Target, a bacterial KTSC domain-containing protein: MERVRVESEAMTSVGYDADQRVLEVEFTSGEIYRYFDVPPHLHAGLMAADSHGQFFAERIRNAGFDYEHVDEDEALRTRRR

Starting antibody Fv, numbered sequentially along each chain: VH: QVQLVQSGAEVKKPGASVKVSCKGSGYSSKGTRMHWVRQAPGQRLEWIGEINLYRLKTKYNQKFKGRVTLTVDISASTAYMELSSLRSEDTAVYYCARFDFEGDPIKVIWGQGTLVTVSS VL: DVVMTQSPLSLPVTPGEPASISCRSSQSHGPFFFYYSLNWYLQKPGQSPQLLIYGTKNRASGVPDRFSGSGSGTDFTLKISRVEAEDVGVYYCMQHDPPTTTFGQGTKVEIK

Backbone model:
């Protein structure tokens, strides 16, 4: 999935597939996670937030969306940018 | 308003299986999940598991150790919970609940509950 | 296993007054990046449960703004700013962290 760089102490880049409702986050740890069934307004809110880390924690992590870890090879196959 | 309708009460013997149905009416959308919860008489709520109605991915409470299977028949708009190797402590009211994450805030719709009695 | 402990277990209230229910988890779970937050449910007499709060502080659709949730780590609180007669029932907290998802024992709220 193609991701856009963000200025954040918690995350490095964010990607979103609106058709599949999948949010992909690269954290500053280097780990990449996918969050499933995330509606577009939450992606828009994340990208517009003053603090990406705080918005993610409050509105996405705490909301209980399903997630999975994305290994490096899989991320490259799904069009990383 | 969307309503979930569950199958009727069941009486089972120890060691048997039970399959509870949960039929929806209304829209199915991306980001919907069916949760299953039970409540034994006078006891707290207990989470059984969930199935993603779009992706069909399941998650189960580890307590049931593979005794539970969640499925859905999309063409019939019906979700199923099957619990095997029944014990007397499985006597409870079983609820389905559909969680819709499409909106903000999320919307949850419950079934009416199905009493399952396990007795010798 | 995670144990969720609610306090109080019985809460008689007067309509119009505030009420507060606490919930404590026996342990905090998971890295920062994963879900392990707390939900609140209400089961009114003779009814199916209903979701009030998800993710510690987010109100579910149709839930009045007199209900609010807060907390972090192991300590969580549900507040009702002004109790109404329709708020009676049993309140449950739940920590949702599959495959280990646990409800509290419940707090019965009733009118004095």
């Amino acid at each position: 999935m193609e991701r856009v760089r963000v200025e954040s102490e918690a995350m490095t880049s964010v990607g979103y597939d609106a058709d599949q409702r999948v949010l992909e986050v690269e954290f500053t740890s280097g780990e990449i996670y996918r969050y499933f069934d995330v509606p577009p307004h939450l992606h828009a809110g994340l990208m517009a937030a003053d603090s990406h880390g705080q918005f993610f924690a409050e509105r996405i992590r705490n909301a209980g969306f399903d997630y999975e870890h994305v290994d490096e090879d899989e991320a490259l196959r799904t069009r990383r940018r | 308003q969307v309503q979930l309708v569950q199958s009727g009460a069941e009486v089972k013997k120890p060691g048997a299986s039970v399959k509870v149905s949960c039929k929806g009416s209304g829209y199915s959308s991306k980001g919907t999940r069916m949760h299953w919860v039970r409540q034994a008489p006078g006891q707290r709520l207990e989470w059984i598991g969930e199935i993603n109605l779009y992706r069909l991915k399941t998650k189960y409470n580890q307590k049931f150790k593979g005794r539970v299977t969640l499925t859905v028949d999309i063409s019939a708009s019906t979700a199923y919970m099957e619990l095997s190797s029944l014990r007397s402590e499985d006597t409870a009211v079983y609820y389905c609940a559909r969680f819709d994450f499409e909106g903000d805030p999320i919307k949850v719709i419950w079934g009416q509950g199905t009493l399952v009695t396990v007795s010798s | 296993d995670v144990v969720m402990t609610q306090s109080p277990l019985s809460l008689p209230v007067t309509p119009g007054e505030p009420a507060s229910i606490s919930c404590r988890s026996s342990q905090s779970h998971g890295p920062f990046f994963f879900y392990y937050s707390l939900n609140w449910y209400l089961q009114k007499p003779g009814q199916s449960p209903q979701l009030l709060i998800y993710g510690t502080k987010n109100r579910a659709s149709g839930v009045p703004d007199r209900f609010s949730g807060s907390g972090s780590g192991t300590d969580f609180t549900l507040k009702i700013s002004r109790v109404e007669a329709e708020d009676v029932g049993v309140y449950y907290c739940m920590q949702h962290d599959p495959p280990t998802t646990t409800f509290g024992q419940g707090t019965k709220v009733e009118i004095k």

Nothing here was measured: all structures and outcomes come from a structure prediction model.

## Mutant 1

What happens when heavy-chain G31K/R55H is combined with light-chain Y54R?

Predicted affinity decreases relative to the starting design, which remains the reference. There, heavy-chain R55 in CDR-H2 forms a salt bridge with target D37, hydrogen-bonds to the Q20 backbone and lies against F36. Heavy-chain G31 grazes target D37, and light-chain framework Y54 rests on target A63. Histidine, shorter and mostly neutral, probably replaces arginine poorly, but the mutant cannot be placed reliably and no single change can be blamed.

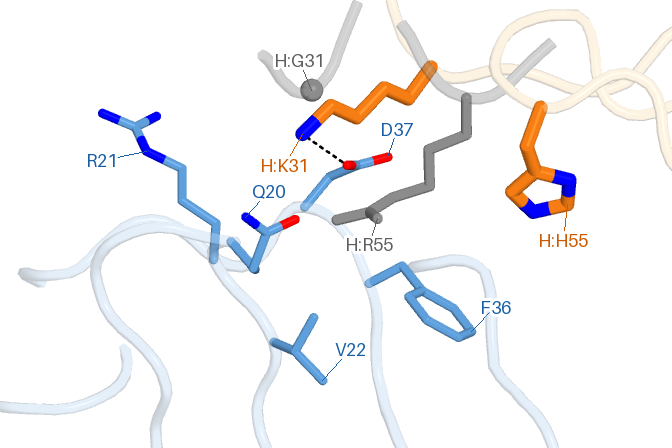
Heavy-chain R55H and G31K near target Q20, R21, F36 and D37, with old side chains gray, new ones orange and target residues blue. Only one of the repeated predictions is pictured each time, with dashes for its possible hydrogen bonds; some don't hold up in repeat predictions, and the text doesn't count them.

## Mutant 2

How does light-chain F32E/F33W/S37N, in CDR-L1, compare with the reference?

It is a poorer predicted binder, with no dependable pose. In the reference, light-chain F32 and F33 lie against target A57 and F27, respectively, and light-chain S37 hydrogen-bonds to the target N62 backbone. Added charge or bulk may suit these nonpolar contacts badly.

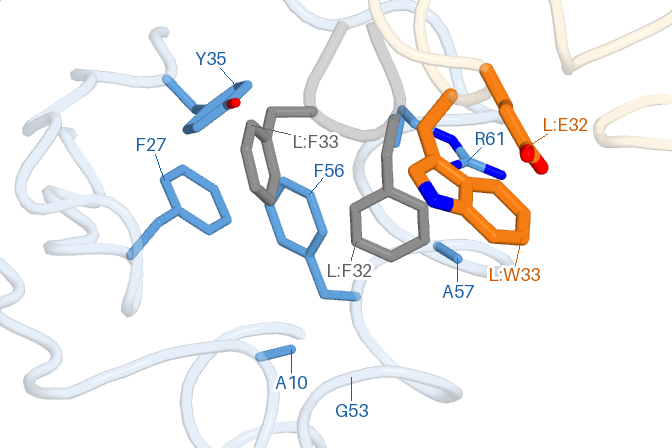
Light-chain F32E and F33W, overlaid on the reference pose near target F27, A57 and R61.

## Mutant 3

What does light-chain F34L do on its own?

This change is expected to hurt. The light-chain F34 ring sits against target Y33 and Y67, whereas the leucine mutant has no reliable placement. Leucine is also hydrophobic, so the size or flatness of the ring probably matters.

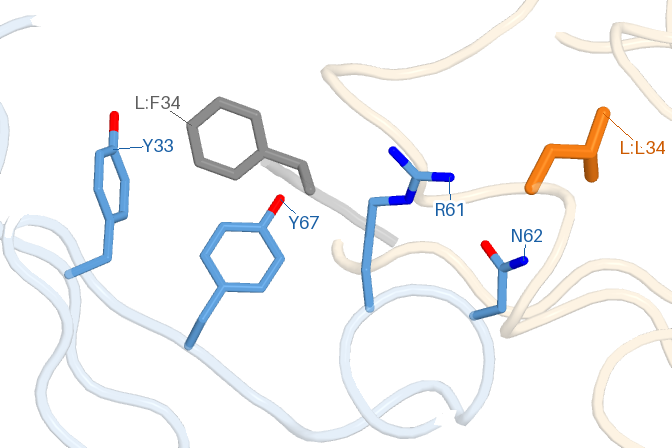
Light-chain F34L, overlaid on the reference pose beside target Y33 and Y67.

## Mutant 4

How does heavy-chain R33H/E102Q with light-chain Y54E fare?

By the model, it is less likely to bind, and its pose is uncertain. The reference has salt bridges from heavy-chain R33 (CDR-H1) to target D66 and from heavy-chain E102 (CDR-H3) to target R21. The changes largely remove both antibody charges and put an acid where light-chain Y54 meets target A63. Any of these could contribute.

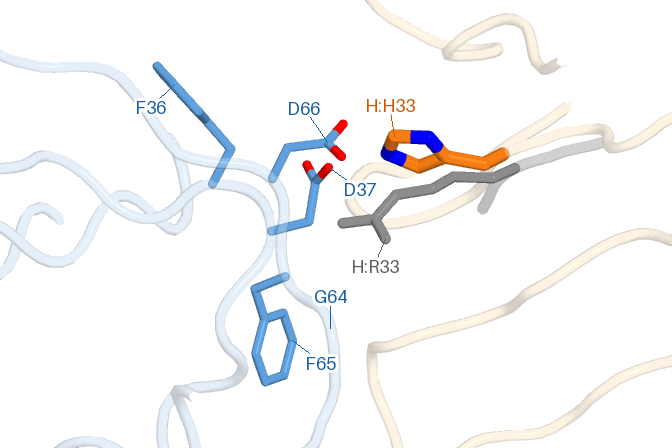
Heavy-chain R33H, overlaid on the reference pose near target G64, F65 and D66.

## Mutant 5

What about heavy-chain R33H alone?

Predicted affinity decreases. Besides pairing with target D66, the arginine hydrogen-bonds to the G64 backbone and leans on F65. No trustworthy pose emerges with histidine, which plausibly lacks the reach and charge to do all three jobs.

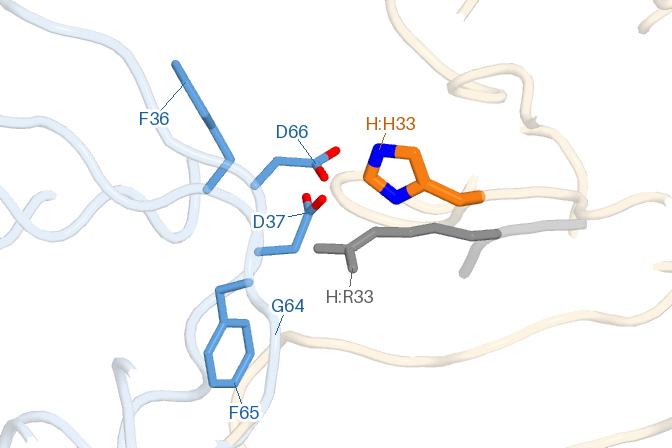
Heavy-chain R33H on the reference pose, with target D37, G64, F65 and D66.

## Mutant 6

What follows from exchanging one basic residue for another in CDR-H1, with heavy-chain K30R?

The mutant is a better predicted binder and becomes the reference. Lysine hydrogen-bonds to the target D19 backbone and rests on R21, while arginine sits close to the like charge of R21. Light-chain F34 and Y35 also lose their packing against target Y33 and N62, respectively. These contacts do not explain the gain.

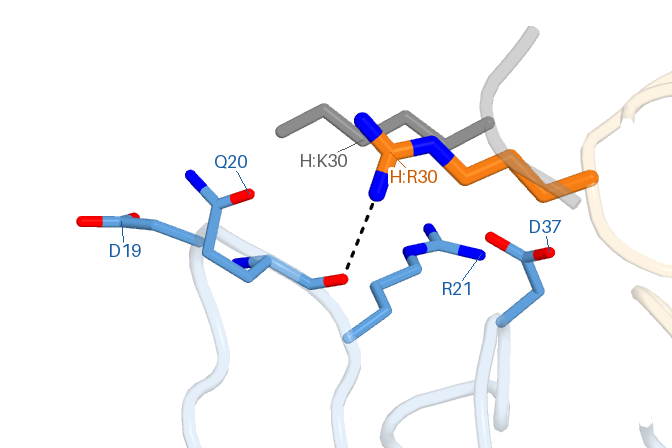
Heavy-chain K30R near target D19, R21 and D37.

## Mutant 7

How does heavy-chain R30T affect the same position?

It is expected to hurt greatly. Threonine removes the positive charge near target R21, yet the complex can no longer be modelled with confidence. Since both lysine and arginine support a pose, a long, basic side chain seems useful here.

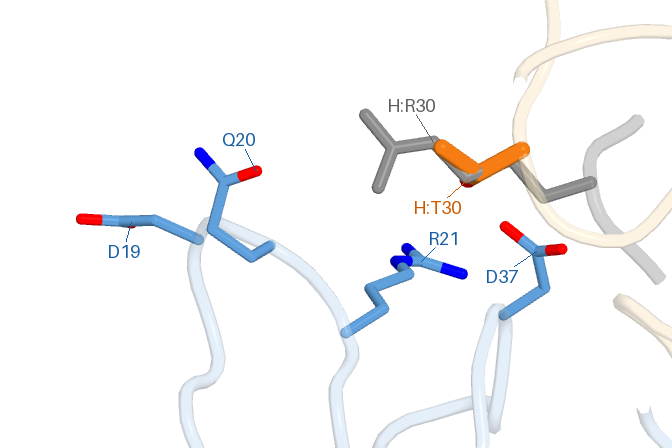
Heavy-chain R30T near target D19, R21 and D37.

## Mutant 8

What is the effect of heavy-chain G31N with light-chain F33Y/L38A?

Predicted affinity increases sharply, making this the reference. Where glycine only grazes target D37, heavy-chain N31 hydrogen-bonds to the target A63 backbone and lies against F65. Light-chain residue 33 leaves target F27 and Y33 and just brushes R61, while light-chain residue 38 has no lasting contact before or after.

The pose also shifts. Heavy-chain R30 gains a salt bridge with target D37, and heavy-chain F101 moves from target F65 to N62. Heavy-chain E102 trades its salt bridge with target R21 for a bond from its own backbone to target R59. The benefit may lie in this overall reseating, and no single change can take the credit.

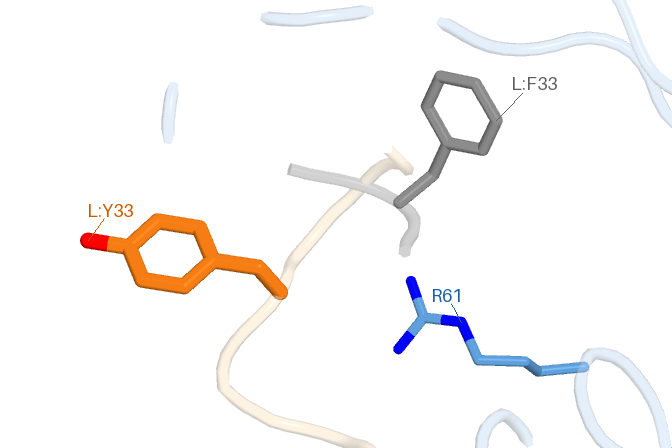
Light-chain F33Y near target R61, with the previous binder overlaid on the new pose.

## Mutant 9

What does adding a hydroxyl through light-chain F32Y do?

Predicted affinity is essentially unchanged, so the reference stays. The ring moves from target F27 to Y33 and R61, and the tyrosine gains a hydrogen bond to target Y67. Its backbone bond to target R61 persists. The new contacts may simply offset the lost one.

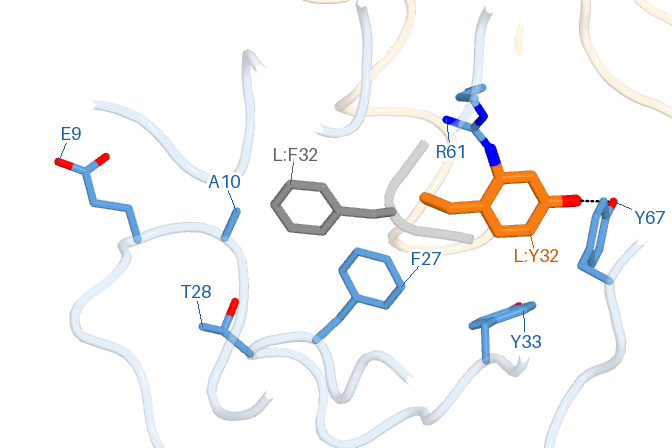
Light-chain F32Y among target F27, Y33, R61 and Y67.

## Mutant 10

Where does heavy-chain R55H/F101A with light-chain F32L stand?

It is expected to be a much weaker binder. Heavy-chain H55 loses the salt bridge to target D37, and heavy-chain A101 meets target A63 and F65 instead of N62. Light-chain L32 preserves the contacts with target F27 and R61, which makes the heavy-chain changes the likelier cause.

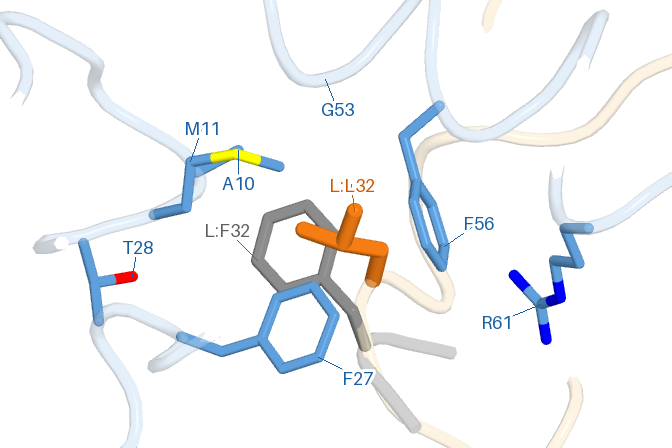
Light-chain F32L near target A10, F27 and R61.

## Mutant 11

What results from heavy-chain R33W/R55K plus light-chain G55L?

The model finds it far less likely to bind and gives no convincing pose. In the reference, heavy-chain R33 bonds to the target G64 backbone and heavy-chain R55 pairs with target D37. Light-chain G55, in CDR-L2, skims target E58 and N62. Tryptophan and leucine may crowd these polar sites, though their effects are not separated.

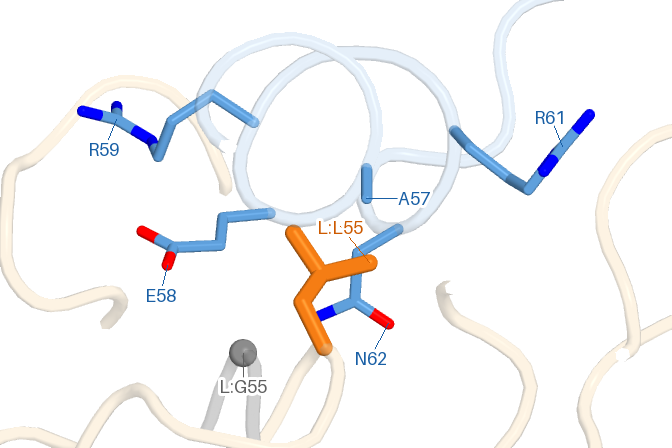
Light-chain G55L, overlaid on the reference pose near target E58 and N62.

## Mutant 12

How does the design respond to heavy-chain R33I/K59N with light-chain Y35N?

Predicted affinity decreases steeply, and the pose shifts. Heavy-chain I33 lacks the bond to target G64, and heavy-chain N59 lacks the salt bridge to target D66. Light-chain Y35 covers target A10 and G53 and bonds through its backbone to R61, but asparagine holds none of these contacts. Losses on both chains probably add up.

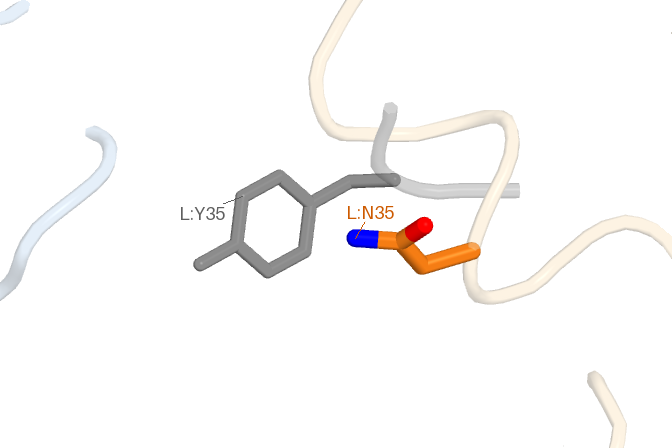
Light-chain Y35N, with the reference binder overlaid on the new pose and no target residue near enough to draw.

## Mutant 13

What is expected of heavy-chain F101N with light-chain Y35L/G55N?

It is a much poorer predicted binder. Heavy-chain N101 swaps packing on target N62 for a hydrogen bond to the A63 backbone, and light-chain N55 bonds to target E58 and N62. Light-chain L35 moves from target A10 and G53 to A57. Meanwhile, the CDR-H3 backbone loses bonds to target H41 and R59. The new polar contacts apparently cannot make up for those displaced.

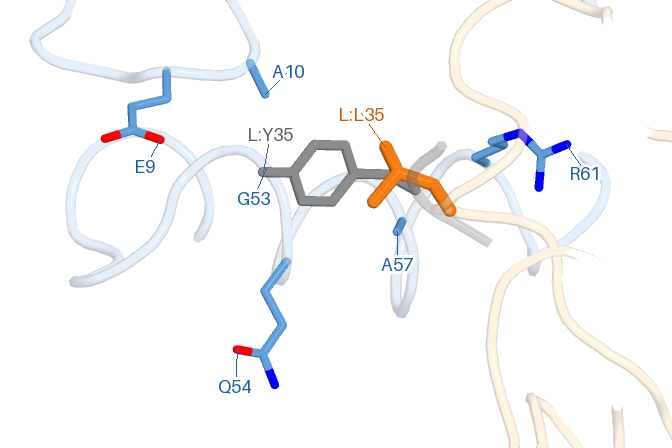
Light-chain Y35L near target A10, G53, A57 and R61.

## Mutant 14

How do heavy-chain R55K and light-chain F32Y/G55S work together?

The combination is expected to hurt. Heavy-chain K55 pairs with both target D37 and D66, and light-chain S55 bonds to target E58 and N62. However, light-chain Y32 leaves target F27 and R61 for E31, and the CDR-H3 backbone again loses its bonds to target H41 and R59. Because F32Y alone is neutral, the cost likely comes from the other changes or their interplay with it.

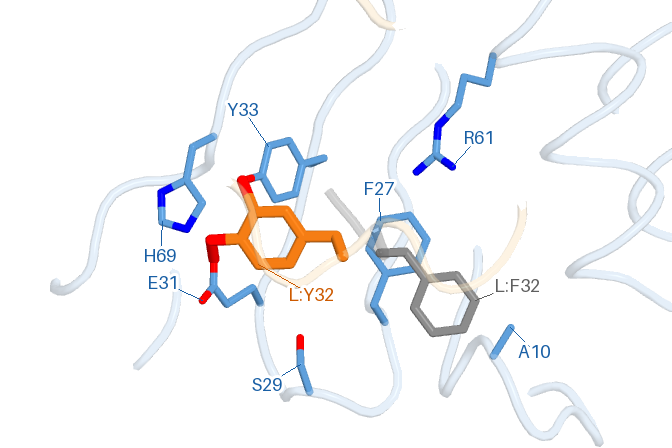
Light-chain F32Y near target F27, E31 and R61.

## Mutant 15

What happens with heavy-chain K57T and light-chain P31M/N39S?

A far weaker binder is expected. Heavy-chain T57 replaces a salt bridge to target D66 with a hydrogen bond, and light-chain M31 loses the proline's contact with target Y33. Light-chain S39 still bonds to target N62. Heavy-chain R55 also loses its salt bridge to target D37, so poorer charge pairing may be part of the cause.

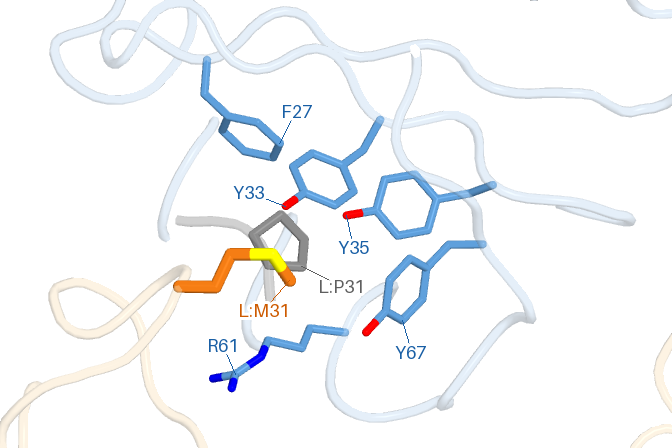
Light-chain P31M near target F27, Y33 and Y67.

## Mutant 16

What does heavy-chain G103R do in CDR-H3?

It makes binding less likely, by the model. The glycine backbone hydrogen-bonds to target R59, whereas arginine only brushes target H41. Neighbouring heavy-chain E102 loses its backbone bond to R59 too. A large, positive side chain may keep the loop from settling beside this target arginine.

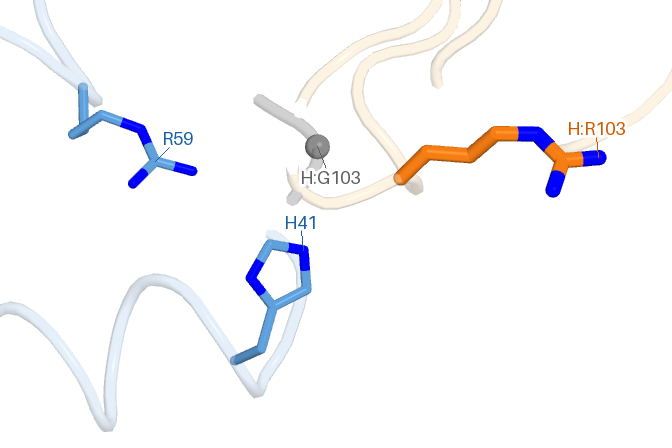
Heavy-chain G103R beside target H41 and R59.

## Mutant 17

What comes of replacing an acid with its amide in heavy-chain D104N?

Predicted affinity decreases. Aspartate forms a salt bridge with target R59, while asparagine makes only glancing contact with H41 and R59. Heavy-chain N31 also loses hold of target A63 and F65. As the two side chains are similar in size, the missing charge is the likely cause.

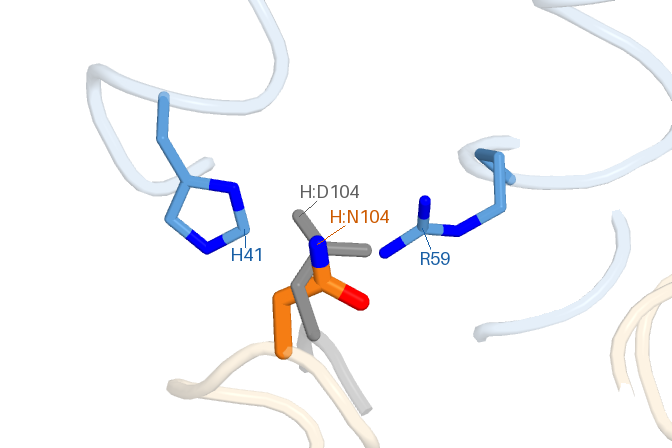
Heavy-chain D104N beside target H41 and R59.

## What the predictions favor

The best design overall is mutant 8, which carries heavy-chain K30R/G31N and light-chain F33Y/L38A. It is a far better predicted binder than the starting design, although its interface is modelled with only moderate confidence.

Its sequence: VH: QVQLVQSGAEVKKPGASVKVSCKGSGYSSRNTRMHWVRQAPGQRLEWIGEINLYRLKTKYNQKFKGRVTLTVDISASTAYMELSSLRSEDTAVYYCARFDFEGDPIKVIWGQGTLVTVSS VL: DVVMTQSPLSLPVTPGEPASISCRSSQSHGPFYFYYSANWYLQKPGQSPQLLIYGTKNRASGVPDRFSGSGSGTDFTLKISRVEAEDVGVYYCMQHDPPTTTFGQGTKVEIK

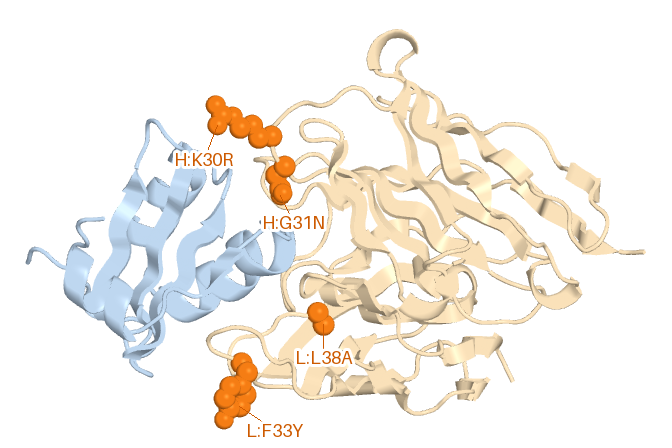
The whole final complex, with the target pale blue, the binder pale orange and side chains that differ from the start as orange spheres.

The predictions favor long, basic side chains facing the target's acidic loop residues: heavy-chain R30 and R55 at target D37, and heavy-chain K57 and K59 at target D66. Nearby, heavy-chain N31 and R33 hydrogen-bond to the backbone of target A63 and G64. Single changes support arginine at heavy-chain positions 30 and 33, while evidence for the others comes from combinations. Facing target R59, the model prefers a small residue followed by an acid, as in heavy-chain G103 and D104.

On the light chain, rings supply the packing: P31 against target Y33, F32 against target F27, and Y35 against target A10 and G53. Tyrosine serves about equally well at light-chain position 32. Phenylalanine is preferred to leucine at light-chain position 34, at least in the starting pose.

The predictions argue against removing the paired charges, replacing these rings or putting arginine at heavy-chain position 103. Enlarging light-chain G55 also looks unpromising, though it appears only alongside other changes. Extra hydrogen bonds are not favored when they come at the cost of the CDR-H3 backbone bonds to target H41 and R59.